Lecture notes: a nanobody against a DUF4286 family protein, edit by edit

The target is a DUF4286 family protein from Planctomycetota, possibly one domain of it: MPRVSYTVTATLPDQPTRLDFVRWLKQGHTDAVICGGAASVEIVVIEEPASPPMVQVRYVFPDRTAYDRYVQHFAPALRAEGLRMFGPEKGVSMSRHLGTIQ
The binder is a nanobody, which starts as: QVQLQESGGGLVQAGGSLRLSCKASGITSSIAKTTWYRQAPGKERELVALIFDTGVKNTVDSVKGRFTISRDNVQNTVYLEMNNLKPEDTAVYYCNAYSSASERYYWGQGTQVTVSS

Predicted complex (target, then binder):
């Protein structure tokens, strides 16, 4: 079964919020997604375009079954955590893309 | 604020068992997630297991079937039951808690686990 790419793109209102988001991701949030079934993660600060400030969190899951288990059992709690910390009231927006790695 | 204290480490022979405890104090009702990490000498800290306040939990593949994470909400304690211990499990074990109220992660000071061959 092919690997799955799951990418979260966050648009932040300013650089301090982006730095806080990266710190928060590193302190335990992405580790929890790994524990929930992702095989790897990359936290990418987008430099071009320079504005708005953006971060991509790029996860790879070993297959679609692993991703589906993550979504069923882990994603609700982890997405709620992210919404509390970095939600629309803080000027943050997020988009998500799911794909099959060729 | 949240304070964490690990206990239960020690010296054990290979094949043996230990139960680690992570006791939380302070504003413990706000803890949304507790995670066990370990760090062996010369290595990076690595994730071992996690448990959410909802009861959802998991362990990493390298310890699956041997380690179990659990929580006692009355005692405000998260446990890591470690069975069939191997020398490669030797490390300092740390607990980590995320508080939704303070929006912060908190660390304990660690407990040493040494598994002799």

Residues are numbered sequentially along each chain as shown, not by an antibody numbering scheme. Structures and outcomes alike are computed, not measured: the effect of each edit is inferred from how a structure prediction model scores the interface. Whether any of these designs binds in reality is unknown.

In the starting model, the nanobody sits on two helical stretches of the target. One carries D31, A32 and C35; the other runs from H73 through F74, A77 and L78 to E81, R84 and M85. The surface is greasy in the middle and charged toward one end. Binder residues L50, F52 and V56, in CDR2, cover the greasy part, with framework residue L47 beside them. N58, also in CDR2, hydrogen-bonds through its side chain to the backbone of target C35. K33 in CDR1 forms a salt bridge with target E81. CDR3 supplies Y98, S100, E103 and Y105 around the charged end and the nearby loops. Each mutant below is compared with the incumbent, the best design so far.

We begin with S to R at position 100, in CDR3. Affinity for the target after this edit is predicted to be essentially unchanged, so the incumbent stays. The small serine lies against target R84, and the arginine that replaces it lies against the same residue. The new side chain is longer and positively charged, as R84 is, so any extra contact surface is probably offset by placing like charges together.

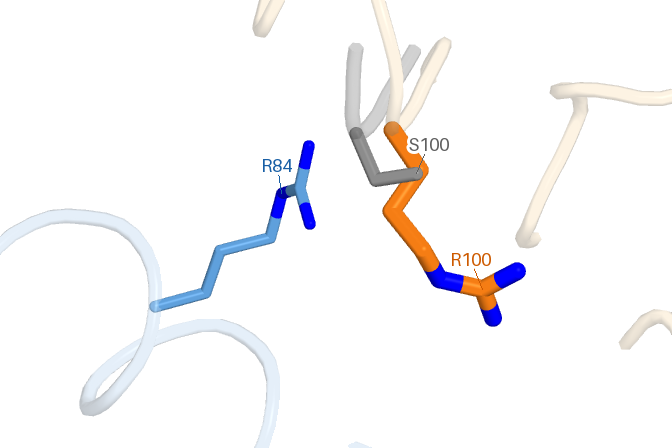
S to R at position 100, with the old side chain in gray, the new one in orange and target residue R84 in blue. Dashes in these pictures mark polar contacts in a single prediction; only those that persist from model to model count as bonds in the text.

The next mutant carries L to D at position 50, in CDR2. With it, the binder is predicted to bind far worse than the incumbent, and the edit is dropped. Leucine nestles against A32 and C35 of the target, while the aspartate mutant gives no reliable placement from which to read contacts. The likely reason is that a negative charge is costly to bury against a greasy patch.

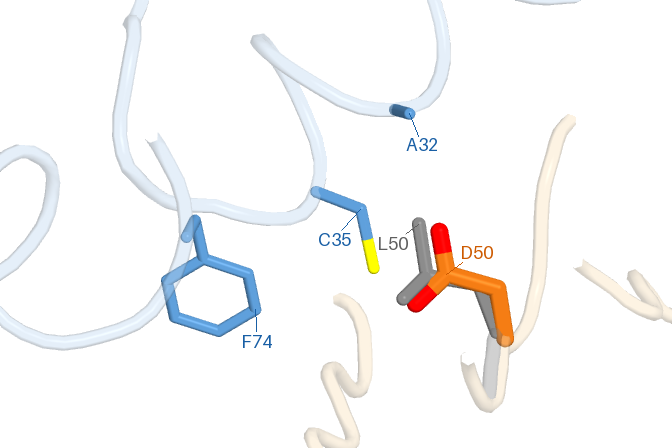
L to D at position 50, laid onto the earlier design's pose, with target residues A32, C35 and F74.

Now A to G at position 32, in CDR1. This is the binder's own A32, not the target's. Should the edit be adopted, the target is expected to be held about equally tightly, and the incumbent is kept. Neither alanine nor glycine makes a lasting contact with the target, so removing one methyl group here probably costs the interface little.

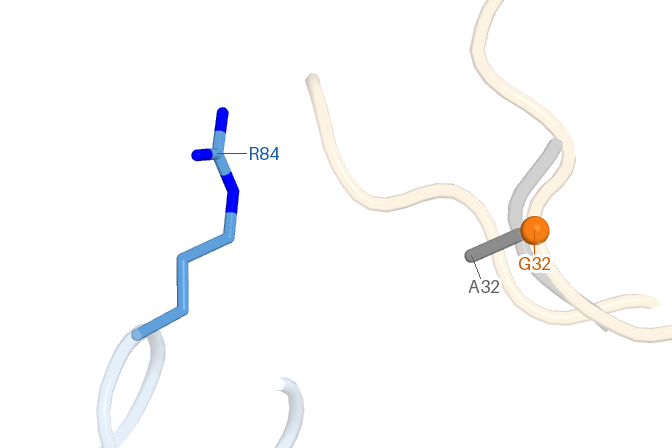
A to G at position 32 of the binder, with target residue R84.

Back in CDR2, L to V at position 50 is likely a wash, by the same predictions, and leucine remains in the incumbent. Valine keeps the contact with target C35 but gives up the one with target A32, while the neighboring L47 picks up target I34. Valine is shorter than leucine but just as greasy, which probably explains why it is tolerated where aspartate is not.

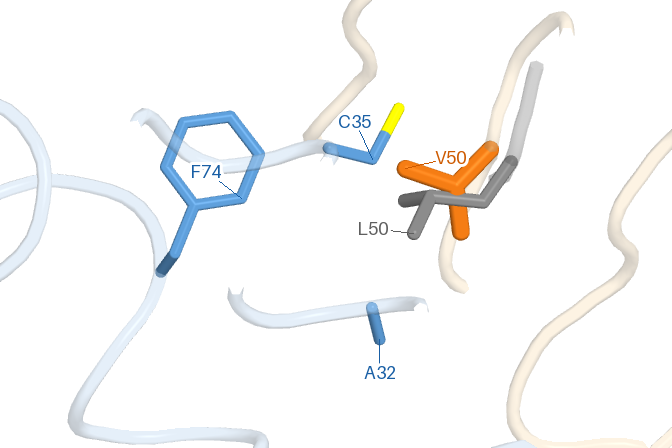
L to V at position 50, with target residues A32, C35 and F74.

Y to M at position 105 is an edit near the end of CDR3. The interaction between the target and this mutant is predicted to benefit greatly, and methionine enters the incumbent. The contacts do not explain why. Tyrosine lies on Q27 and G28 and hydrogen-bonds to the backbone of H29, whereas methionine only grazes W24 and E81. Elsewhere, L50 gains F74 and E103 gains R84, but K33 loses its contact with A32 and Y37 loses D31 altogether. The model has shifted more than one side chain, and the list of contacts does not show which shift matters.

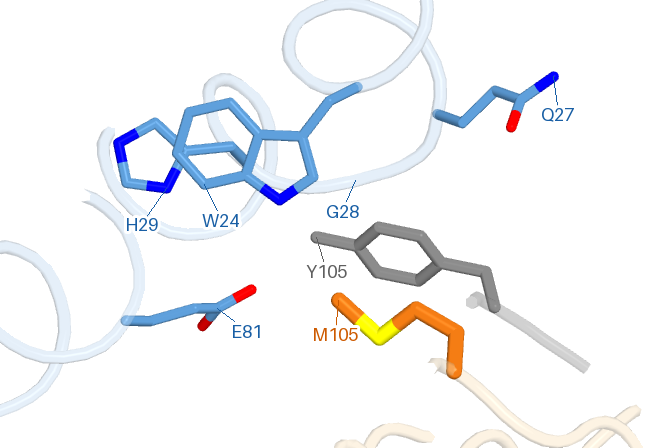
Y to M at position 105, with target residues W24, Q27, G28, H29 and E81.

On this new incumbent, consider Y to F at position 98, also in CDR3. Affinity for the target after this edit is predicted to be strongly reduced, so tyrosine stays. Both rings rest on target E81 and M85, and N58 even gains a packing contact with C35. The edit removes only a hydroxyl group, so that polar group presumably matters, but the contacts listed do not show how.

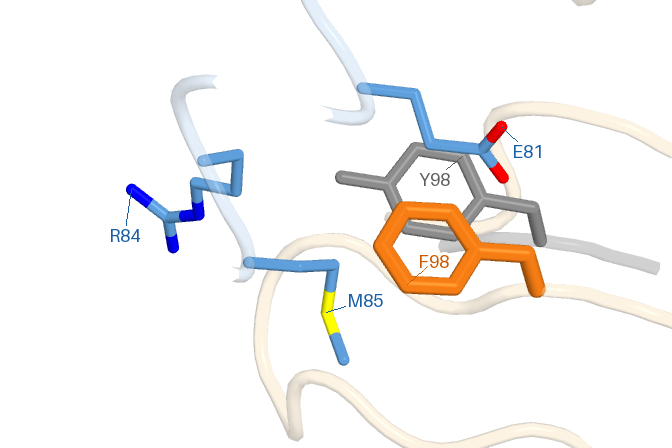
Y to F at position 98, with target residues E81, R84 and M85.

Position 100 returns with S to I. Carrying it, the binder is predicted to bind far worse than the incumbent, which therefore keeps its serine. In the incumbent, the backbone of S100 hydrogen-bonds to target R84 and the residue also packs there. Isoleucine keeps the packing but not the hydrogen bond. A bulky, greasy side chain probably suits a spot beside a charged arginine poorly, and the lost bond fits that reading.

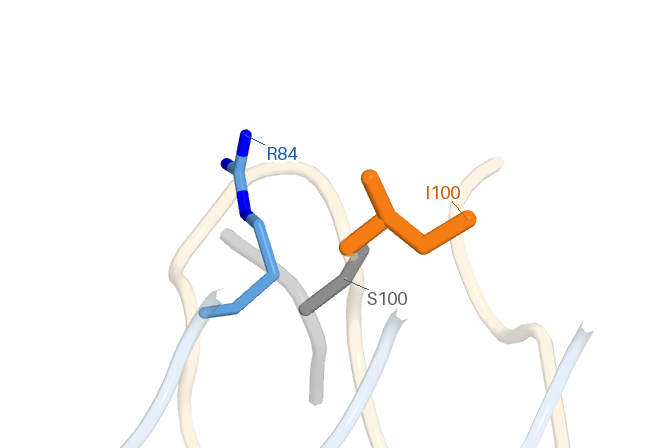
S to I at position 100, with target residue R84.

In CDR2, the edit is N to F at position 58. Should it be adopted, the target is expected to be held far more weakly, and the incumbent goes forward unaltered. The asparagine side chain hydrogen-bonds to the backbone of target C35 and packs on F74. The phenylalanine mutant has no dependable pose. Its side chain is larger and cannot form hydrogen bonds of that kind, so losing the polar anchor is the probable cost.

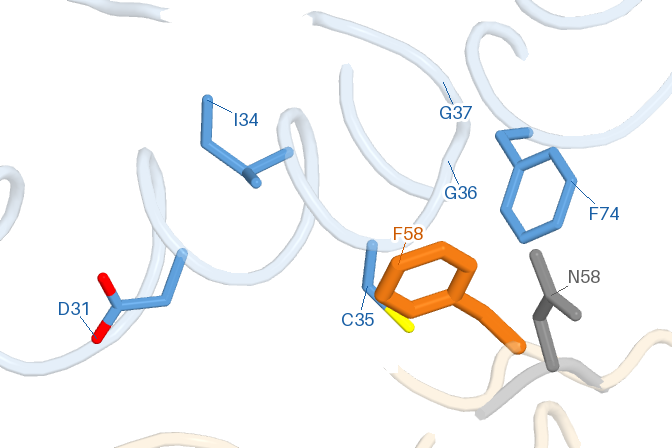
N to F at position 58, laid onto the earlier design's pose, with target residues D31, I34, C35, G36, G37 and F74.

L to H at position 50 is likely a severe setback, according to the model, and is not carried forward. Leucine now touches F74 as well as A32 and C35 on the target. With histidine, the model cannot settle on a trustworthy arrangement. Histidine is neither small nor acidic, but it is polar, and that is probably what this greasy pocket resists.

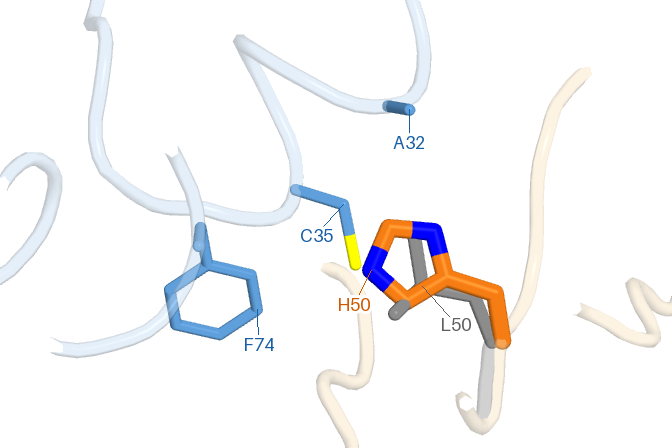
L to H at position 50, laid onto the earlier design's pose, with target residues A32, C35 and F74.

In CDR3 again, E to R at position 103 reverses a charge. The interaction between the target and this mutant is predicted to benefit clearly, and the arginine joins the incumbent. Glutamate at this stage only packs on target R84. Arginine still does so, now with a like charge nearby, but it also forms a salt bridge with target E89. That new pairing probably outweighs the repulsion.

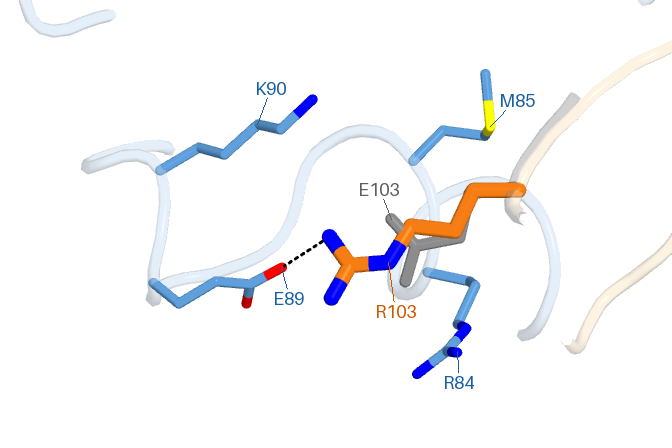
E to R at position 103, with target residues R84, M85, E89 and K90.

Position 105 comes up again, this time as M to Y, which restores the original residue beside the new R103. Affinity for the target after this edit is predicted to be improved, and tyrosine is back in the incumbent. Methionine makes only glancing contact with W24 and E81. Tyrosine hydrogen-bonds to both and packs on both, and on M85 too. An aromatic ring with a hydroxyl can do both jobs, which probably accounts for the gain.

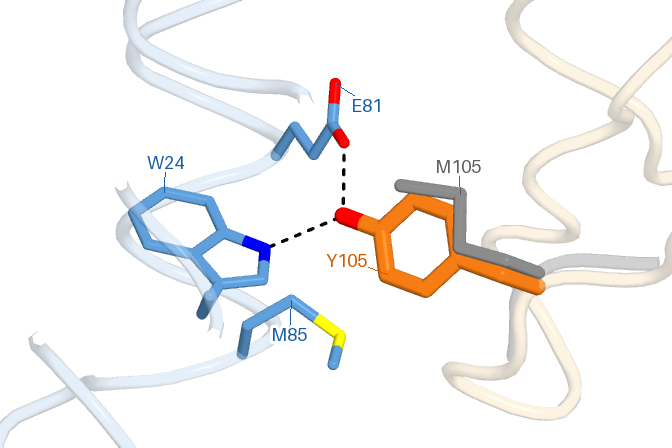
M to Y at position 105, with target residues W24, E81 and M85.

In CDR1, the edit is K to D at position 33. Carrying it, the binder is predicted to bind far worse than the incumbent, so lysine is retained. Lysine forms a salt bridge with target E81, but aspartate has the same charge as E81 and only skims A77 and R84. Y98 also leaves E81 and M85 for R84, and V60 loses C35. Swapping an attraction for a likely repulsion is the simplest explanation.

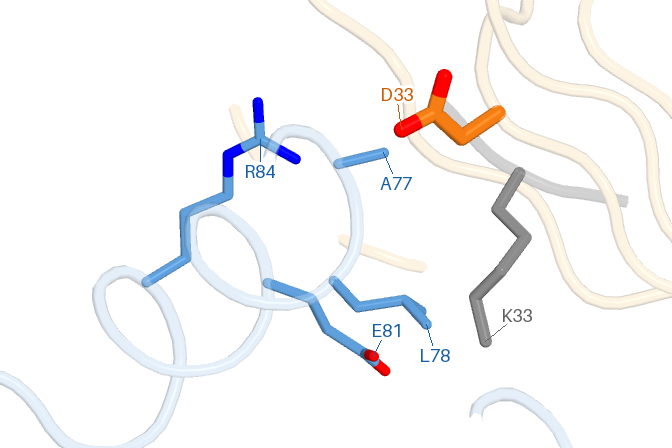
K to D at position 33, with target residues A77, L78, E81 and R84.

Next is A to I at position 101, in CDR3. Should this edit be adopted, the target is expected to be held far more weakly, and alanine stays. The backbone of A101 hydrogen-bonds to target R84, as does the backbone of S100. With isoleucine, both bonds disappear and residue 101 has no stable contact, although Y37 gains a hydrogen bond to D31. The larger side chain probably prevents the loop from lying as close to R84.

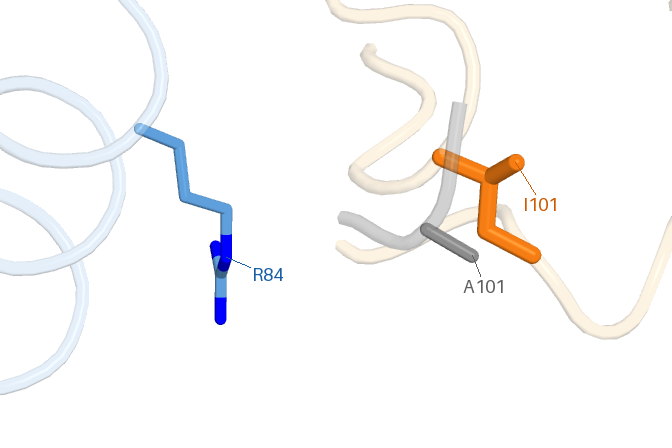
A to I at position 101, with target residue R84.

At position 103, R to D is likely a wash, as far as the model can tell, and arginine stays in the incumbent. Arginine pairs with target E89 and hydrogen-bonds to the backbone of R84, with R84 and K90 as like-charged neighbors. Aspartate pairs with R84 instead, while Y98 loses M85 and A101 loses its backbone bond. The target offers both charges here, so either sign can probably find a partner.

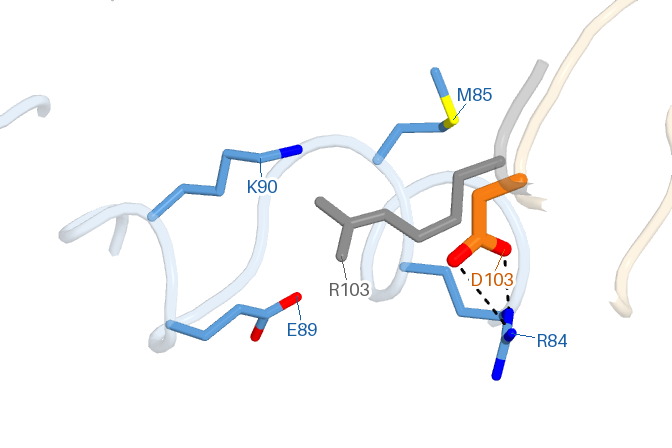
R to D at position 103, with target residues R84, M85, E89 and K90.

Position 50 is edited once more, L to N. The interaction between the target and this mutant is predicted to suffer badly, and leucine holds its place. Leucine's contacts with A32, C35 and F74 have no counterpart, because the asparagine mutant yields no firm pose. Asparagine is uncharged, so polarity alone seems enough to upset this site.

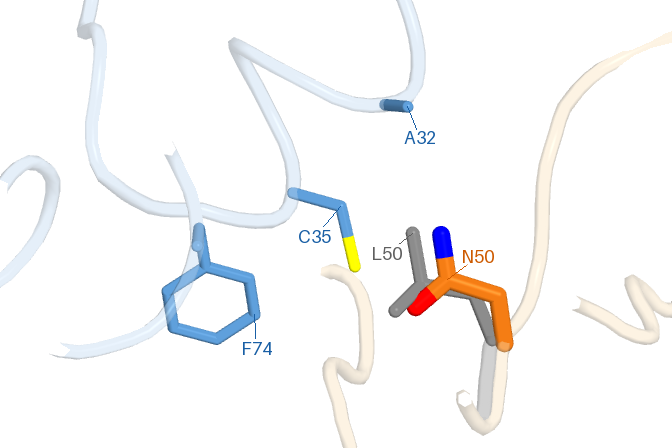
L to N at position 50, laid onto the earlier design's pose, with target residues A32, C35 and F74.

For F to V at position 52, in CDR2, affinity for the target after the edit is predicted to be reduced, and phenylalanine is kept. Phenylalanine spans F74, A77 and L78 on the target, while valine reaches only A77. Y105 also lets go of E81 and M85 as packing partners, though R103 gains M85. Valine is greasy but smaller, so lost coverage is the probable reason.

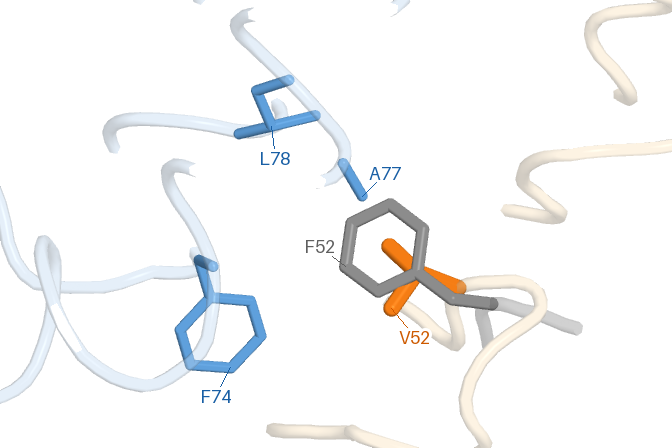
F to V at position 52, with target residues F74, A77 and L78.

That completes the series, and the best design overall is the incumbent with R103 and Y105: QVQLQESGGGLVQAGGSLRLSCKASGITSSIAKTTWYRQAPGKERELVALIFDTGVKNTVDSVKGRFTISRDNVQNTVYLEMNNLKPEDTAVYYCNAYSSASRRYYWGQGTQVTVSS

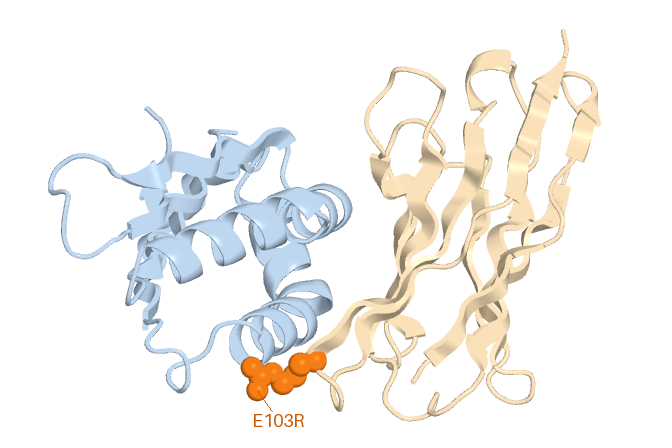
The whole final complex, with the target in pale blue, the binder in pale orange and the side chains that differ from the start as orange spheres.

Because position 105 has returned to tyrosine, this design differs from the start only by E to R at position 103, yet it is predicted to bind far better. Its Y105 now sits with W24, E81 and M85 instead of Q27 and G28, so the same residue can play a different part in a different model.

What does this target want from a binder? The predictions favor a greasy CDR2 over the helices. Position 50 needs an aliphatic side chain: leucine and valine rank alike, while aspartate, histidine and asparagine all fail badly in the model. Position 52 favors a large aromatic that covers F74, A77 and L78. Position 58 favors asparagine, whose side chain bonds to the backbone of C35, over a bulky ring that cannot.

Around the charged end, position 33 favors a positive charge facing E81, and a negative one should be avoided. Position 98 favors tyrosine over phenylalanine, for reasons the contacts leave open. Positions 100 and 101 lie where the loop's backbone meets R84, and isoleucine is predicted to do harm at either; arginine at 100 is tolerated, at least in the starting design.

Two positions call for caution. At 103, arginine ranks above glutamate but about level with aspartate, so charge sign alone is not the rule. Nor is a salt bridge enough, since the starting glutamate already has one with K90. At 105, methionine is favored while 103 is glutamate, and tyrosine once 103 is arginine, so the two are best chosen together. Position 32 of the binder, which has no steady contact, appears to matter little, at least for a change as small as alanine to glycine.